Reading substitutions in a nanobody against an HTH hxlR-type protein

The target is an HTH hxlR-type domain-containing protein from Bacteroidota.

Target sequence: MKQIERRSDCPISLSLDIFGDKWTLLILRDFIFFNNRHFNELVTVEKISTNILADRLNRLLENDIVKKEVDRNNKSSYLYSLTEKGIDLIPIVIEIYKWGANNIDGNNANSEFKNEVNSNFNKVTSEIVDRIKTTHNNVYKT

Starting nanobody, numbered sequentially along its chain: EVQLVESGGGVVQPGGSLRLSCAASGFDLRFKTIYWYRQAAGIERELIASIIPFTTPDYVDSVKGRFTISRDNSENTMYLQMNSLRAEDTGLYYCAAAEEYTFDPNPEKYIDYWGQGTLVTVSS

Folding the sequences together gives this model.
Amino acid sequence: MKQIERRSDCPISLSLDIFGDKWTLLILRDFIFFNNRHFNELVTVEKISTNILADRLNRLLENDIVKKEVDRNNKSSYLYSLTEKGIDLIPIVIEIYKWGANNIDGNNANSEFKNEVNSNFNKVTSEIVDRIKTTHNNVYKT
Amino acid sequence: EVQLVESGGGVVQPGGSLRLSCAASGFDLRFKTIYWYRQAAGIERELIASIIPFTTPDYVDSVKGRFTISRDNSENTMYLQMNSLRAEDTGLYYCAAAEEYTFDPNPEKYIDYWGQGTLVTVSS
């Protein structure tokens, strides 16, 4: 029923159909900034419900933005990783951080990192991308 | 291989200052949640400060305004500057790190790495 039903063919609109909600973006934040890779660690600050978390993770899995495997260190749990398609979202998440740090009062942004994203955005983004490729891709090397 | 080493403890008079160091090897401090704990004699150790990646440090009320965390990324070292020290600050101070971050007012169960501790004594 929903397989081809799109709001529009606009690339922005199509992207929002996948990750255009707070919970999905916060899940991506946790992968990128907090190194959270297990279900029970994701979006705990904002107290996401289990049902919402499961639904959003499944959407990310279906769209090849994340992948999961059995955790070698705990076979009763899964370890989540960003795919190469998911890594392409890192600059978008950092831009959201940058905008919030600069424009919203009372935020908790680290001042050194805020200065770095404001003055050296491309360098900072590349460093974070490289870190994620090292930590996530070692499991899924292609 | 992963190691946290605290240093800088010592004896100081009330109102004095000390600067503790936490040097890390085997991982990059920028991308881990880092905690400072202290343990007074006969008491369970208590969380006093934390740094979540990319956020400002957070402190418990009893040290807020007196203690300050800073970081030297080139030496992979975190510092705890302790000012206006009181007798109640006496104890063994630990730095600790977690691979992942879970919001919990008692995060100790999520900690993966501990230092050996450095002793701070505040006495007149």
């Amino acid at each position: 029923m929903k397989q081809i039903e799109r709001r529009s063919d606009c690339p922005i609109s199509l992207s929002l159909d996948i990750f255009g909600d707070k919970w999905t973006l916060l899940i991506l934040r946790d992968f990128i900034f907090f190194n959270n890779r297990h279900f029970n660690e994701l979006v705990t600050v904002e107290k996401i419900s289990t049902n919402i978390l499961a639904d959003r993770l499944n959407r990310l899995l279906e769209n090849d933005i994340v992948k999961k495997e059995v955790d070698r260190n705990n076979k009763s749990s899964y370890l989540y990783s960003l795919t190469e398609k998911g890594i392409d979202l890192i600059p978008i998440v950092i831009e959201i951080y940058k905008w919030g740090a600069n424009n919203i009062d009372g935020n908790n942004a680290n001042s050194e990192f805020k200065n770095e994203v404001n003055s050296n955005f491309n360098k900072v983004t590349s460093e974070i991308v490289d870190r994620i490729k090292t930590t996530h891709n070692n499991v899924y090397k292609t | 291989e992963v190691q946290l080493v605290e240093s800088g403890g010592g004896v100081v008079q009330p109102g004095g200052s000390l600067r503790l160091s936490c040097a890390a090897s085997g991982f990059d401090l920028r991308f881990k949640t880092i905690y400072w704990y202290r343990q007074a004699a006969g008491i369970e150790r208590e969380l006093i400060a934390s740094i979540i990646p990319f956020t400002t440090p957070d402190y418990v009320d009893s040290v807020k305004g007196r203690f300050t965390i800073s970081r030297d990324n080139s030496e992979n070292t975190m510092y705890l500057q302790m000012n206006s020290l009181r007798a109640e600050d006496t104890g063994l101070y630990y730095c600790a790190a977690a691979e992942e971050y879970t919001f919990d007012p008692n995060p100790e169960k999520y900690i993966d790495y501990w230092g050996q501790g450095t002793l701070v004594t505040v006495s007149s």

Every structure and every effect on binding described here comes from computation, not experiment.

Problem 1. Suppose the binder takes F54G/T55L in CDR2. What happens to binding?

Solution. Predicted binding falls sharply, so the starting design stays. Binder F54 originally rests against target F33 and F113, and binder T55 against target N108. The variant cannot be placed reliably, so its contacts are unknown. Losing a large hydrophobic side chain is a plausible cause, though this round cannot separate the substitutions.

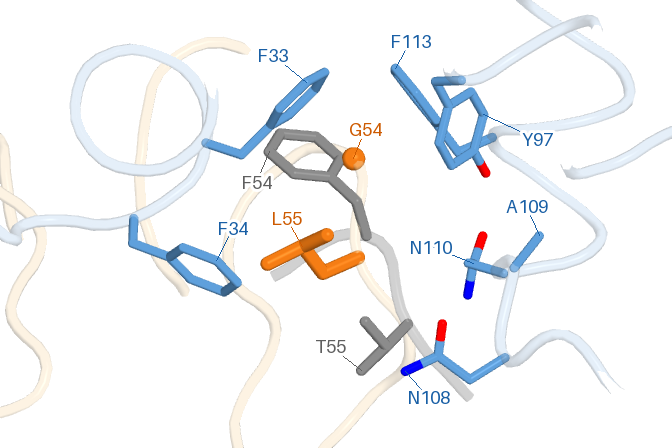
F54G/T55L near target F33, N108 and F113, with old side chains gray, new ones orange and target residues blue. These views use one predicted model apiece and draw its polar contacts as dashes; the discussion ignores those that don't recur across predictions.

Problem 2. Where does F54I/T56A land relative to the starting design?

Solution. Above it in predicted binding, making it the best design so far. Binder I54 keeps the contacts with target F33 and F113 and the backbone hydrogen bonds to Y97 and N110, and now also packs against Y97. Binder A56 preserves the backbone bond to target N108. Elsewhere, binder R30 gains a salt bridge and N73 a hydrogen bond, both to target E116. Branched isoleucine may fit this aromatic cluster better than a flat ring does.

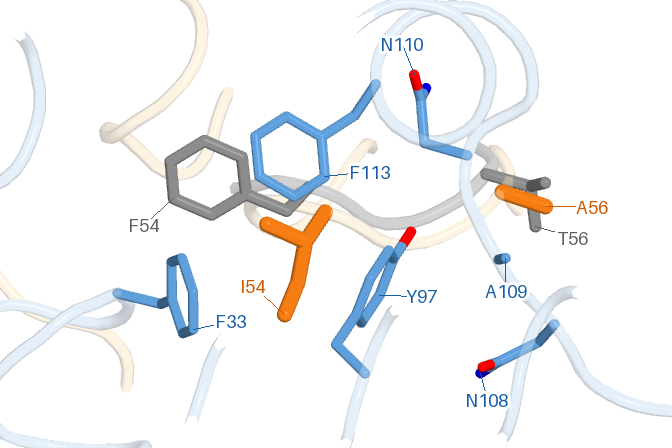
F54I/T56A beside target F33, Y97, N108 and F113.

Problem 3. How does F31V/E100A, in CDR1 and CDR3, affect binding strength?

Solution. Computed strength drops steeply, and the pair is discarded. Binder F31 had nestled among target F33, F113, I128 and R131, while binder E100 touched target N35 and E41. No dependable pose emerges afterward. Valine may be too small to replace the ring, but either substitution could contribute.

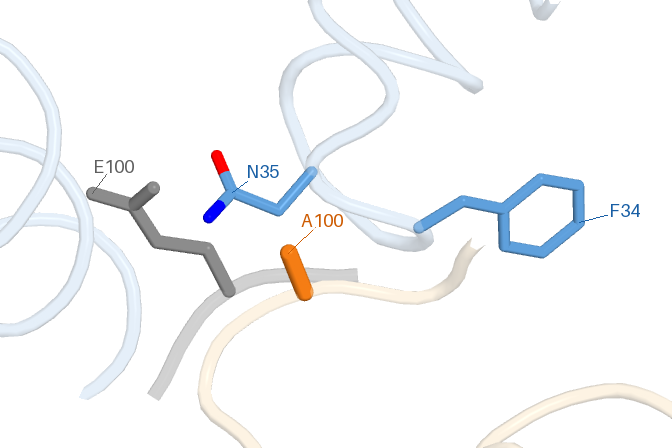
E100A near target F34 and N35, with the earlier binder superimposed on the new pose.

Problem 4. What is the call on Y101A in CDR3: keep, cut or indifferent?

Solution. Keep, because predicted binding improves. Binder A101 gives up tyrosine's contact with target V45 but still touches F34 and retains backbone bonds to F34 and N36. Binder F103 now reaches target F34 as well. The tyrosine ring appears dispensable, and removing it may let the loop settle more comfortably.

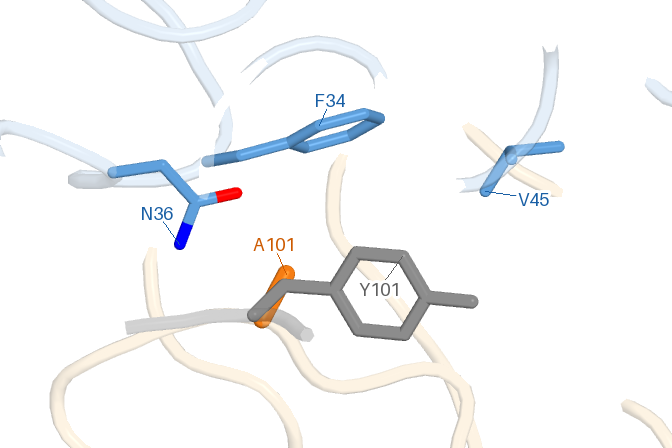
Y101A beside target F34, N36 and V45.

Problem 5. Is there any reason to worry about I54E/E100Q?

Solution. Yes, binding is predicted to worsen, so neither is retained. Binder Q100 replaces a like-charge encounter with target E41 by hydrogen bonds to N36 and E41, which looks helpful. Binder E54, however, loses contact with target F34 and puts a carboxylate among F33, Y97 and F113. Binder R71 and N73 also let go of target E112 and E116, respectively. The cost of burying a charge probably outweighs any gain.

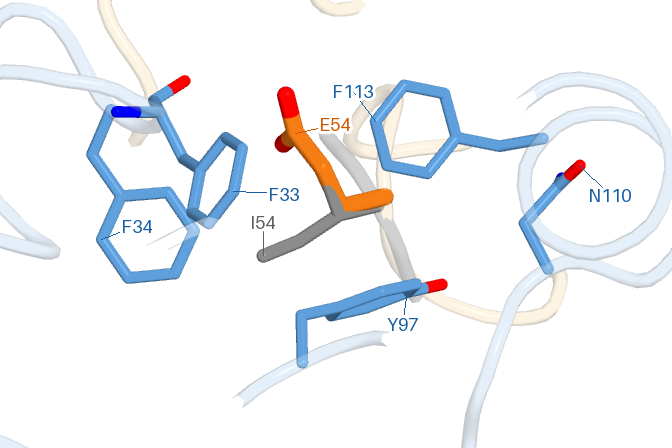
I54E among target F33, F34, Y97 and F113.

Problem 6. If the binder takes F31E/I54Y, what happens to binding?

Solution. Modelled binding decreases greatly, and the best design so far stands. Both original side chains lie against target F33 and F113, and the variant has no trustworthy placement. A charge at binder position 31 and a bulky, polar-tipped ring at 54 may each disturb this shared hydrophobic patch.

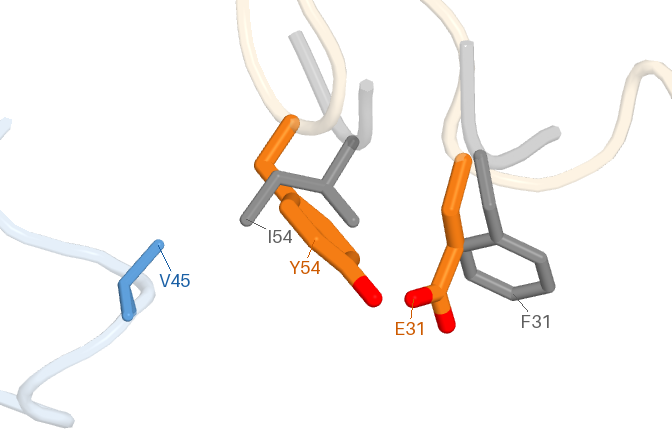
F31E/I54Y with target V45, the earlier binder being overlaid on the new pose.

Problem 7. Where does T55S land relative to the best design so far?

Solution. On par in predicted binding, so T55 stays. Serine lacks threonine's methyl group and loses the packing against target N108, but the backbone bond to target N110 survives. That packing seems to matter little.

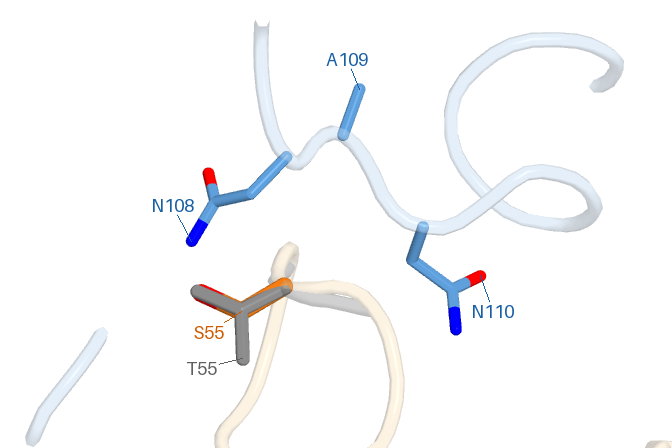
T55S beside target N108, A109 and N110.

Problem 8. What impact does I54F/E99K have on binding strength?

Solution. Predicted strength decreases greatly, and both are dropped. Binder F54 still meets target F33 and F113 but no longer packs against F34 or Y97. In CDR3, the backbone bond from binder E99 to target N35 disappears, and K99 finds no lasting partner. The salt bridge from binder R30 to target E116 also goes. Both substitutions may share the blame.

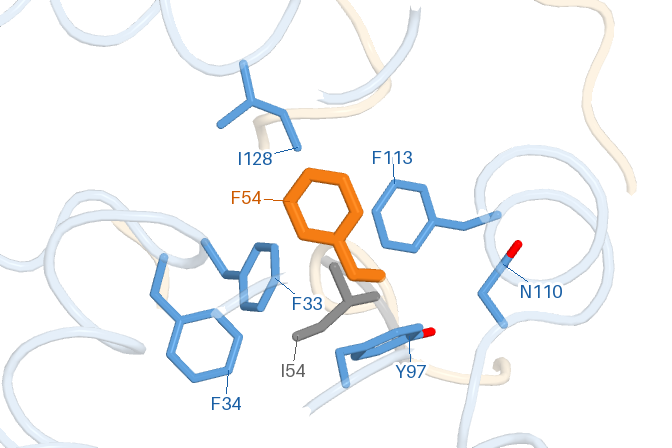
I54F among target F33, F34, Y97 and F113.

Problem 9. Keep, cut or indifferent: which fits P53S in CDR2?

Solution. Indifferent, as computed binding is about level, and P53 remains. Proline only grazes target F33 and F34, whereas serine hydrogen-bonds to the F33 backbone and leans on F34. Meanwhile binder I52 loses target F34 and binder R71 loses target E112, so gains and losses may cancel.

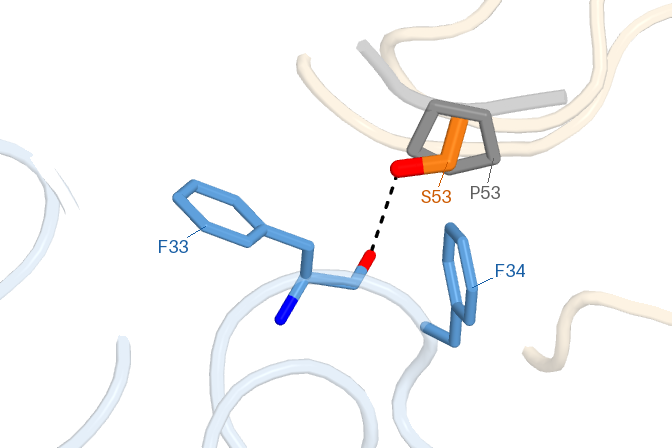
P53S beside target F33 and F34.

Problem 10. Is there any reason to worry about T55L/E100K?

Solution. No, binding is expected to improve, and this becomes the best design so far. Binder E100 had placed a negative charge near target E41. K100 forms a salt bridge with that glutamate and packs against it and target N35. Binder L55 keeps the backbone bond to target N110, while packing against target N108 passes to binder A56. Turning repulsion into attraction is the likeliest explanation, although lysine is not tested alone.

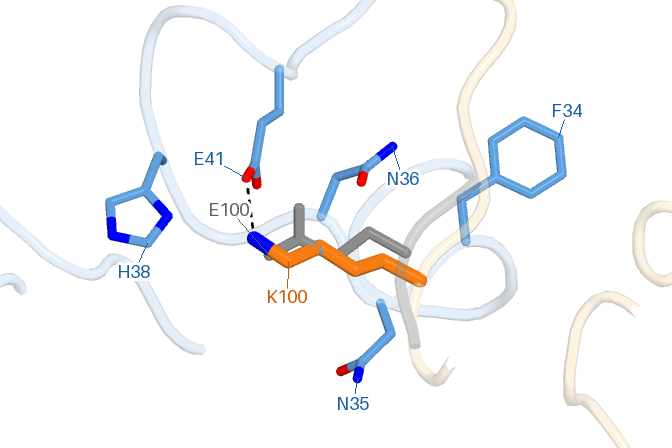
E100K near target N35, N36, H38 and E41.

Problem 11. Suppose I54G/A56S goes in. What happens to binding?

Solution. Predicted binding falls a long way, so the pair is set aside. Binder G54 keeps its backbone bonds but loses all packing against target F33, F34, Y97 and F113. Binder S56 adds hydrogen bonds to the backbone of target N108 and A109, which apparently cannot make up for the vacated space.

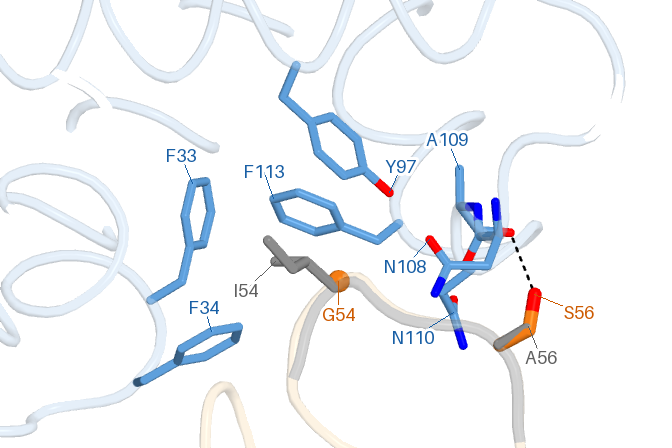
I54G/A56S near target F33, Y97, N108, A109 and F113.

Problem 12. Where does A101G/F103P in CDR3 land relative to the best design so far?

Solution. Below it in modelled binding, and it is not carried forward. Binder G101 retains the backbone bond to target F34 but loses its packing there and its bond to N36. Binder P103 touches target V45 without reaching F34 as phenylalanine did. Uncovering F34 probably hurts, and flexible glycine and constrained proline may also reshape the loop.

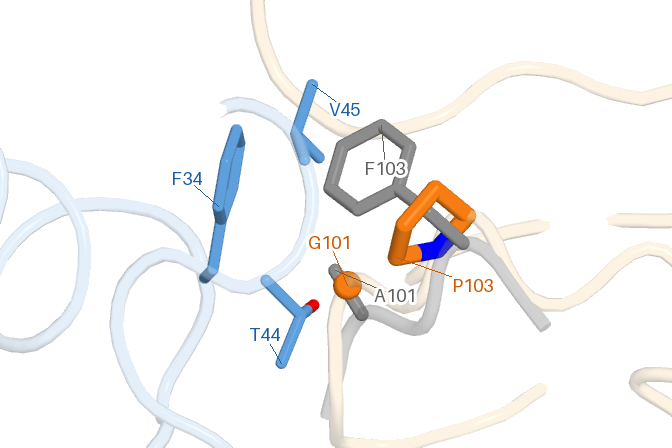
A101G/F103P beside target F34, T44 and V45.

Problem 13. How does I54G alone affect binding strength?

Solution. Computed strength drops sharply, so I54 stays. The backbone bonds to target Y97 and N110 again persist while packing against the four aromatic residues vanishes. New contacts from binder F31 to target E127 and binder L55 to target F34 do not rescue it. This isolates position 54, showing that round 11 does not need A56S to explain its large loss.

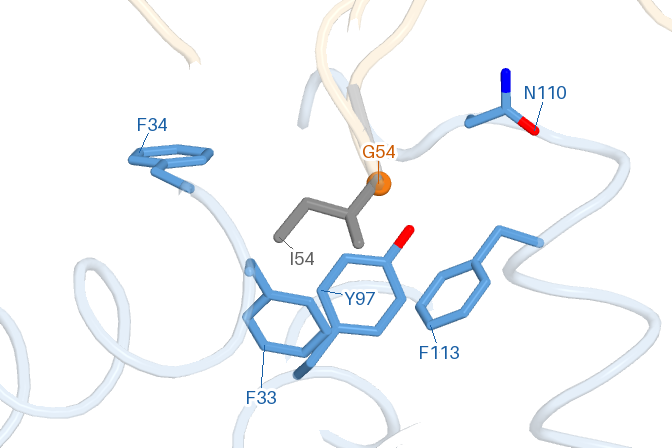
I54G among target F33, F34, Y97 and F113.

Problem 14. What is the call on P53S/I54F: keep, cut or indifferent?

Solution. Cut, because predicted binding is much worse. Binder S53 again bonds to the backbone of target F33 and touches F34, but binder I52 and F54 both lack the earlier contacts with F34. Since P53S is roughly neutral in round 9, on a slightly different design, suspicion falls on phenylalanine. It still touches target F33, Y97 and F113, so the contacts hardly explain the size of the drop.

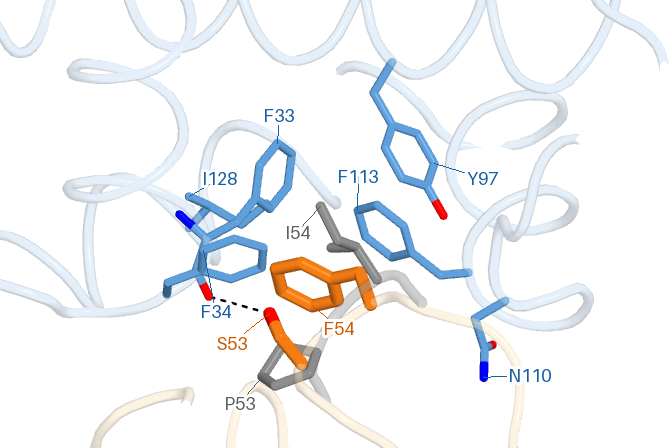
P53S/I54F near target F33, F34, Y97 and F113.

Problem 15. Is there any reason to worry about P53M/I54K?

Solution. Yes, binding is predicted to worsen greatly, and the pair is rejected. Binder P53 had brushed target F33 and F34 while I54 sat within the aromatic cluster, and the variant yields no reliable pose. Lysine's charge probably suits that cluster poorly, and methionine may add crowding.

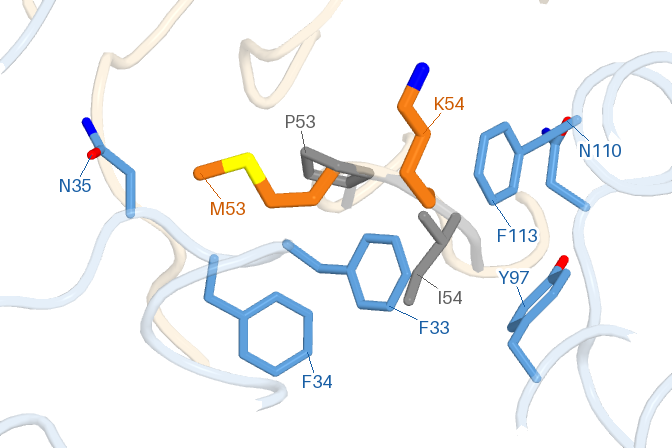
P53M/I54K near target F33, F34, Y97 and F113.

The best design overall comes from round 10. It carries F54I/T55L/T56A/E100K/Y101A and is predicted to bind far better than the start, with a confidently modelled interface.

Final sequence: EVQLVESGGGVVQPGGSLRLSCAASGFDLRFKTIYWYRQAAGIERELIASIIPILAPDYVDSVKGRFTISRDNSENTMYLQMNSLRAEDTGLYYCAAAEKATFDPNPEKYIDYWGQGTLVTVSS

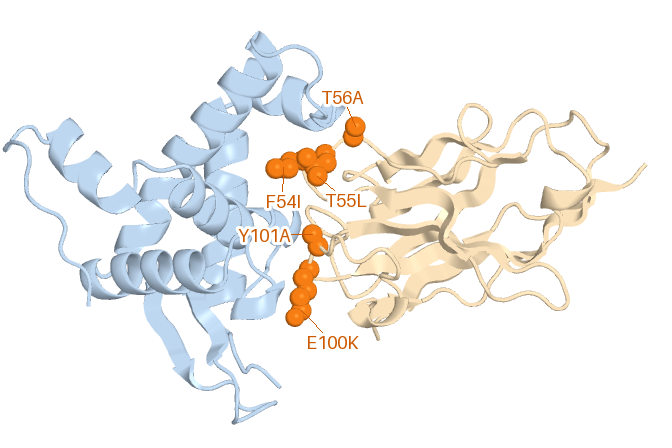
The whole final complex, with the target pale blue, the binder pale orange and side chains that differ from the start as orange spheres.

The predictions favor a branched hydrophobic side chain, isoleucine, at binder position 54, against target F33, F34, Y97 and F113. Variants placing glycine, a charge or an aromatic ring there all fare worse, though only glycine is tested alone. They also favor keeping binder F31 against target F113, I128 and R131, and binder F103 against target F34 and V45, on the evidence of paired substitutions. Position 101 does better with small alanine than with tyrosine.

Around this core, the favored design meets target acids with positive charges: binder K100 pairs with target E41, and binder R30, never varied, with target E116 and E127. Lysine does not appear useful everywhere, since at position 99 it finds no partner. Binder positions 55 and 56 seem more tolerant, holding target N110 and N108 through their backbones. The predictions argue against trading hydrophobic packing for extra hydrogen bonds, or bringing charge into the aromatic cluster.